The starting design was a 79-residue minibinder that laid its first two helices, and the loop after them, against the C-terminal domain of a CdiI protein from Gammaproteobacteria. Nothing was tested at the bench, so all structures and effects on binding here are a model's predictions.

Target sequence: MYKFNLTENGMGSIQIDDFKEFFESDLSYWSKEMYEAHWLKASEEVEAGNSVSFITSITEPDSSNFIRSWSCYSINGELIFQERILFLDDLESSFNLKEPHKNIESYESVSEDGDKISEWLTRA

Starting binder: QRSKRRAELYEAFISLLEELDELEKSSDDEEAKEFKKAVKKSLKEALTNPAKDEEEIKKIIEDLKMELEEFKEIAAKKQ

In silico complex, binder last:
Amino acid sequence: MYKFNLTENGMGSIQIDDFKEFFESDLSYWSKEMYEAHWLKASEEVEAGNSVSFITSITEPDSSNFIRSWSCYSINGELIFQERILFLDDLESSFNLKEPHKNIESYESVSEDGDKISEWLTRA
Amino acid sequence: QRSKRRAELYEAFISLLEELDELEKSSDDEEAKEFKKAVKKSLKEALTNPAKDEEEIKKIIEDLKMELEEFKEIAAKKQ
């Protein structure tokens, strides 16, 4: 099981089974309610079997260097979570603001240098 | 707490990338692009590598800041 939470002051958390990690959500662009609505929609897509990006901090994409997220990959009945940085100038297309959960990179278990990427698993 | 230290590290990375964007505007685009690419790779590895702790990440950021200052000096001399 997994769960996202956000407080009124922008302190967020993700829990994946017994693992819990905190993050700060920037509230200058998206409100708390906008993050929560996005996480709800993204979770519906996970239940439908899709891999998604859970955006945890975002500012105006046209004036931002990167956006922070937790990617969730739906693979073989498992959910694989990885903390990601989305460099906006590296995207092949513009950041999708209408469907933010679709801003996800292909799954990789190792980096370009062959180092294992930190990930957490739970059942779908 | 670990998440507060990560927030501080993210701030340092943002500052570094903003300086690289300014450098790209005022120097040789090819050299600045390659340096920015190396910085992004280091940042990505520092944040996602399970073997790195926060002290290692802080050292990587300090090393990258030093390299940036050296690059800025070289770029200034080319003008």

The binder's Y10, I14 and L17 in helix 1 rested on target N65, F66 and R68, while L43 and L47 in helix 2 covered a hydrophobic strand surface at target I85 and F87. Around these, binder R2, R6, K36, K40 and K41 formed salt bridges with acidic target residues. Each candidate was made from the best design so far, the reference, and compared with it. Edit positions always refer to the binder.

The first candidate, L to I at position 43, was predicted to be neutral. The isoleucine kept leucine's contact with target F87 but no longer reached I85, a loss that seemed tolerable. The reference stayed unchanged.

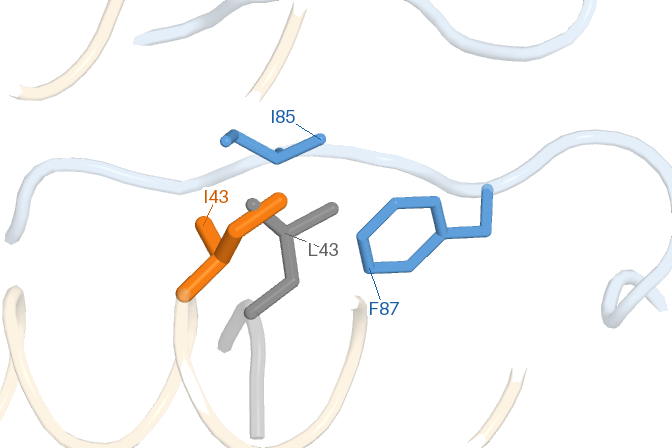
L to I at position 43 beside target I85 and F87, with the old side chain gray, the new one orange and target residues blue. Each close-up shows one of several predicted models, with close polar atoms joined by dashes; the text goes by what most predictions agree on, which may be fewer bonds.

With K to F at position 40 and E to Y at position 45, the modelled interaction got weaker. K40 had lain against target F87 and paired with D89 and D90, and phenylalanine cannot supply that charge. The candidate could not be placed reliably, however, so the cause remained uncertain.

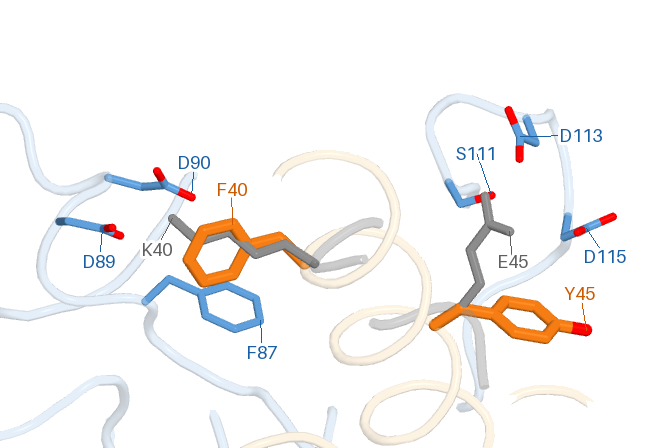
K to F at position 40 and E to Y at position 45, overlaid on the reference pose near target F87, D89, D90 and D113.

S to R at position 3 with E to Q at position 45 left predicted binding about level. The arginine added target M11 to serine's contact with F22, and the glutamine replaced a like-charge approach to target D113 with a hydrogen bond. Both looked chemically favorable, but neither was kept.

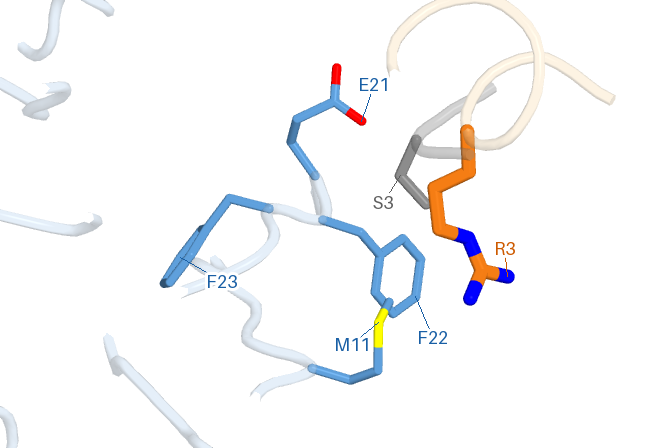
S to R at position 3, with target M11, E21, F22 and F23.

S to I at position 3 and K to H at position 40 also came out even in the prediction. Histidine, being mostly uncharged, would be expected to weaken the pairing with target D89 and D90, so lysine may not have been indispensable. With no trustworthy pose, this was thin evidence.

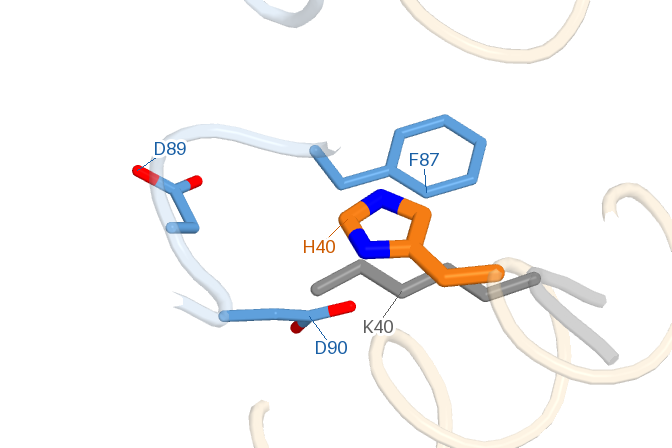
K to H at position 40, with target F87, D89 and D90.

K to R at position 44 and T to Q at position 48 were together predicted to strengthen binding. The lysine had only grazed target E105, whereas the arginine lay on F87 and formed a salt bridge with D90. The glutamine kept threonine's hydrogen bond involving target S118, added a backbone-to-backbone one and packed against I117. Either edit could have driven the gain, and both entered the reference.

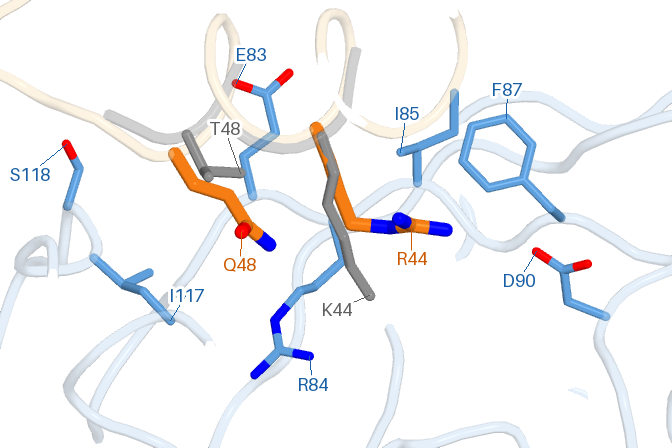
K to R at position 44 and T to Q at position 48, with target F87, D90, I117 and S118.

The candidate with K to R at position 41 and R to N at position 44 fell far behind in the prediction. No dependable pose emerged. The first edit preserved the charge facing target D113, so the likelier culprit was asparagine, too short and neutral to imitate R44 at target F87 and D90.

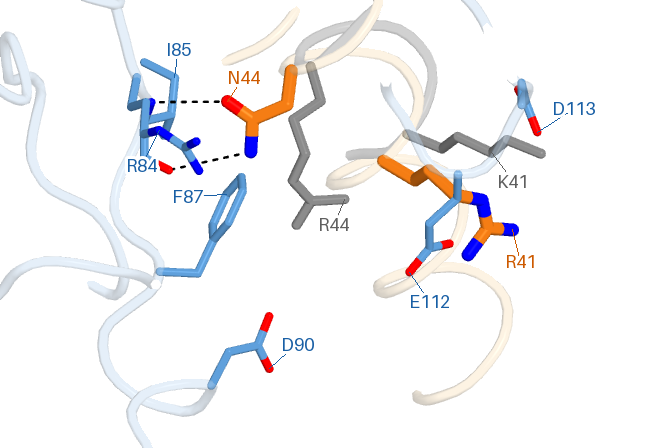
K to R at position 41 and R to N at position 44, with target F87, D90 and D113.

K to I at position 36 plus K to R at position 40 was predicted to bind much worse. Both lysines had paired with target D89. Isoleucine removed a charge and arginine reshaped the other, but the placement was too uncertain to show which mattered.

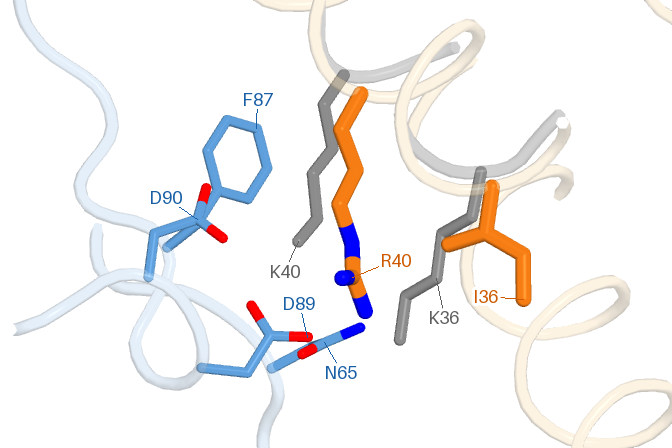
K to I at position 36 and K to R at position 40, overlaid on the reference pose near target F87, D89 and D90.

For N to D at position 49, the modelled interaction hardly changed. In the reference this loop asparagine only brushed target D115, K116 and S118. Aspartate put a negative charge near D115, apparently at little cost in so peripheral a spot, and was not retained.

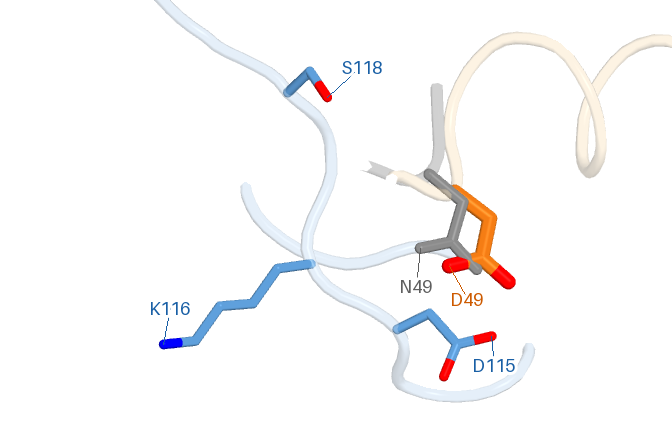
N to D at position 49, with target D115, K116 and S118.

Combining R to N at position 44 with E to V at position 45 was predicted to be strongly deleterious, and the pose was again unresolved. Valine should have relieved the repulsion between binder E45 and target D113. The edit shared with the earlier large drop was asparagine at 44, which added to the suspicion that R44 mattered.

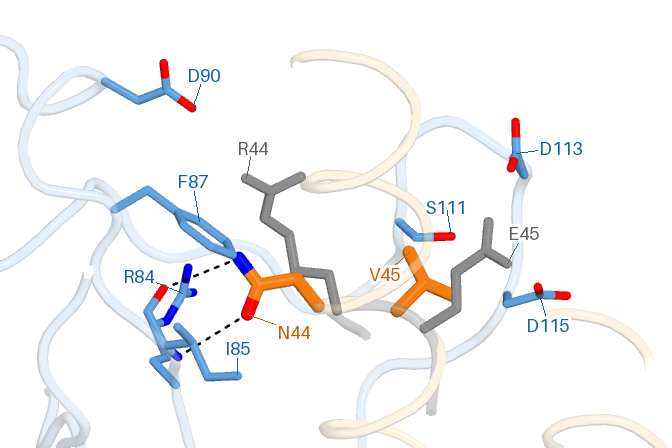
R to N at position 44 and E to V at position 45, with target F87, D90 and D113.

R to T at position 6 and K to V at position 40 made the modelled interaction much weaker. R6 had formed salt bridges with target E21 and E83, and K40 with D89 and D90. Stripping charge from both helices plausibly explained the drop, though no firm pose was available to check.

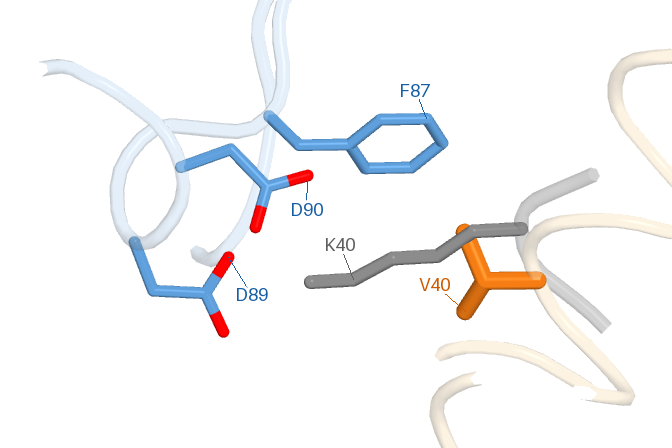
K to V at position 40, overlaid on the reference pose near target F87, D89 and D90.

E to H at position 11 with D to G at position 21 made no clear difference to predicted binding. Histidine removed a like-charge approach to target E24 but scarcely touched it, and glycine gave up a faint contact with target N65. Both sites seemed marginal, and the reference stood.

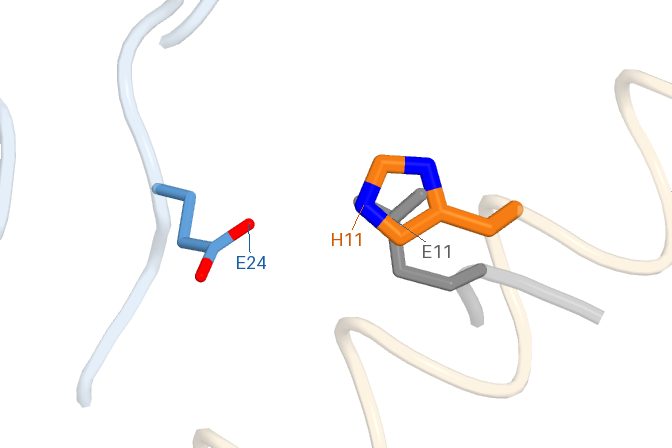
E to H at position 11, with target E24.

I to A at position 14 came out ahead in the prediction. Alanine still touched target F66, and helix 1 made new contacts: binder S3 with target M11, A7 with E24, and Y10 with F66. Binder R6 lost its hold on target E21. The smaller side chain probably let the helix settle more comfortably, and this single edit was carried forward.

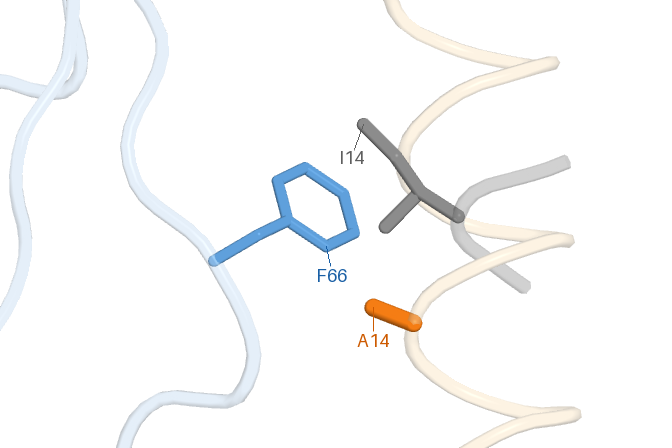
I to A at position 14, with target F66.

The pairing of S to K at position 3 and Y to F at position 10 was predicted to be neutral. Phenylalanine added target I85 to tyrosine's contacts with F66 and R68, while lysine kept target M11 and F22 but lost F23. The effects may have cancelled, or both may have been small.

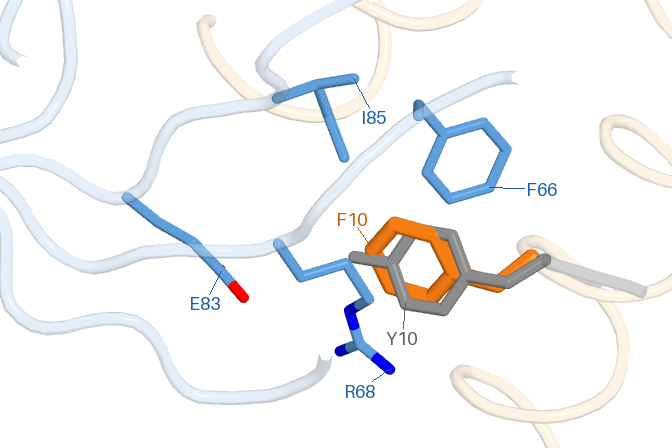
Y to F at position 10, with target F66, R68, E83 and I85.

S to D at position 3 and Y to I at position 10 were predicted to bind about as well as the reference. Aspartate kept target F22 but sat near the like-charged E21. Isoleucine still met target F66 and R68, suggesting that a ring was not essential at position 10. Neither edit was adopted.

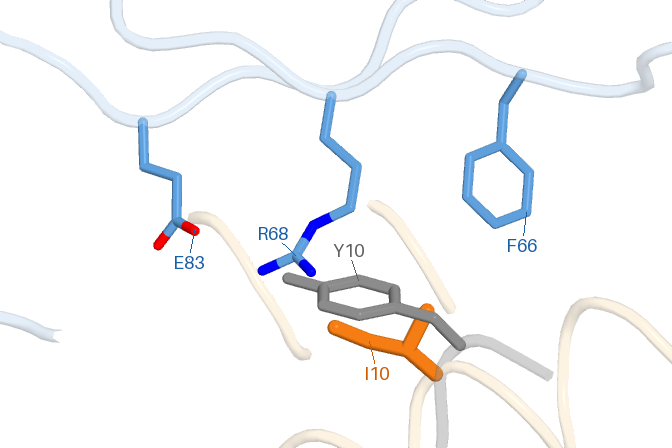
Y to I at position 10, with target F66, R68 and E83.

With L to V at position 47 and P to K at position 50, the modelled interaction got stronger. Valine touched target E83 and R84 as well as leucine's partner, I85. Proline had simply rested on target S118, whereas lysine lay along W70 and W120, formed salt bridges with E21 and E83, and made a backbone hydrogen bond with S118. A long hydrocarbon stem with a positive tip suits such an aromatic, acid-lined site, though the edits were never separated. Binder R6 lost its bridge to target E83, and the candidate became the reference.

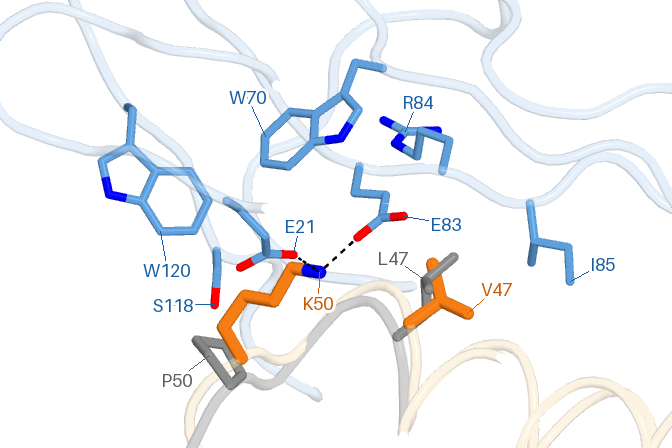
L to V at position 47 and P to K at position 50, with target E21, W70, E83, I85, S118 and W120.

Y to F at position 10, now with A to I at position 46, was predicted to be beneficial. Tyrosine in this reference touched only target R68, while phenylalanine also reached the hydrophobic F66 and I85, and binder R6 regained target E83. Position 46 made no lasting target contact before or after, so any contribution was presumably indirect. Since phenylalanine had earlier been part of a neutral pair, it could not take sole credit. Both edits were kept.

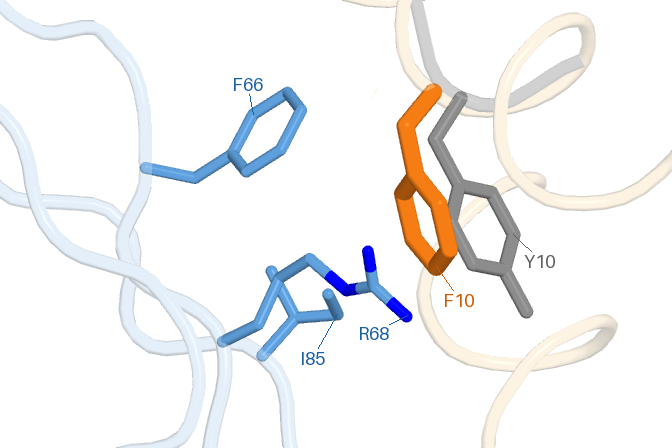
Y to F at position 10, with target F66, R68 and I85.

K to R at position 41 with F to Y at position 71 had little predicted effect. Arginine traded lysine's salt bridge to target D113 for glancing contact with E112 and D113, and position 71, in helix 3, stayed clear of the target. This tolerance pointed again to asparagine at 44 as the cause of the earlier drop. The reference was retained.

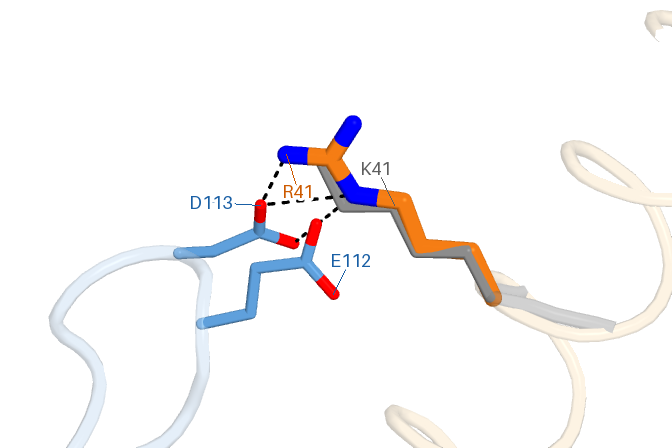
K to R at position 41, with target E112 and D113.

The best design overall carried F10, A14, R44, I46, V47, Q48 and K50. It had a confidently modelled interface and was predicted to bind far better than the start.

Final binder: QRSKRRAELFEAFASLLEELDELEKSSDDEEAKEFKKAVKKSLREIVQNKAKDEEEIKKIIEDLKMELEEFKEIAAKKQ

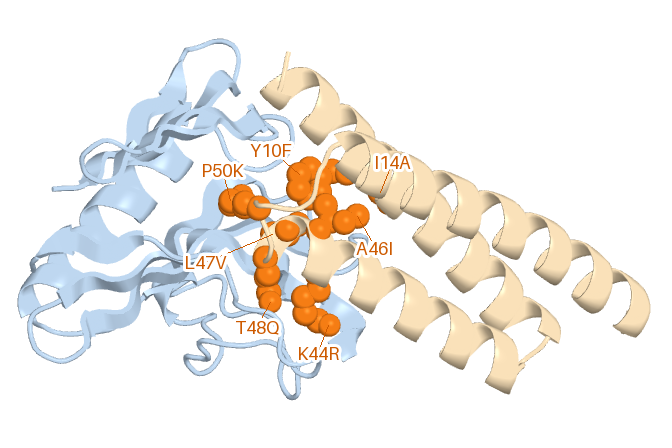
The final complex, with the target pale blue, the binder pale orange and side chains that differ from the start as orange spheres.

For this target, the predictions favored hydrophobic cover over its F66, I85 and F87, supplied by binder F10, L17, L43 and V47, with a small residue at 14. They favored long, positive side chains around that patch: K36 and K40 facing target D89 and D90, R6 facing E83, and K50 reaching E21 and E83 beside the tryptophans. Binder Q48 tied the end of helix 2 to target I117 and S118, and R44 lay on F87, although its bridge to D90 was absent from the final model. Binder positions 3, 11, 21 and 49 looked forgiving. The changes to avoid were extra bulk at 14, asparagine at 44 and, less certainly because those edits came in pairs, hydrophobic replacements for the lysines at 36 and 40.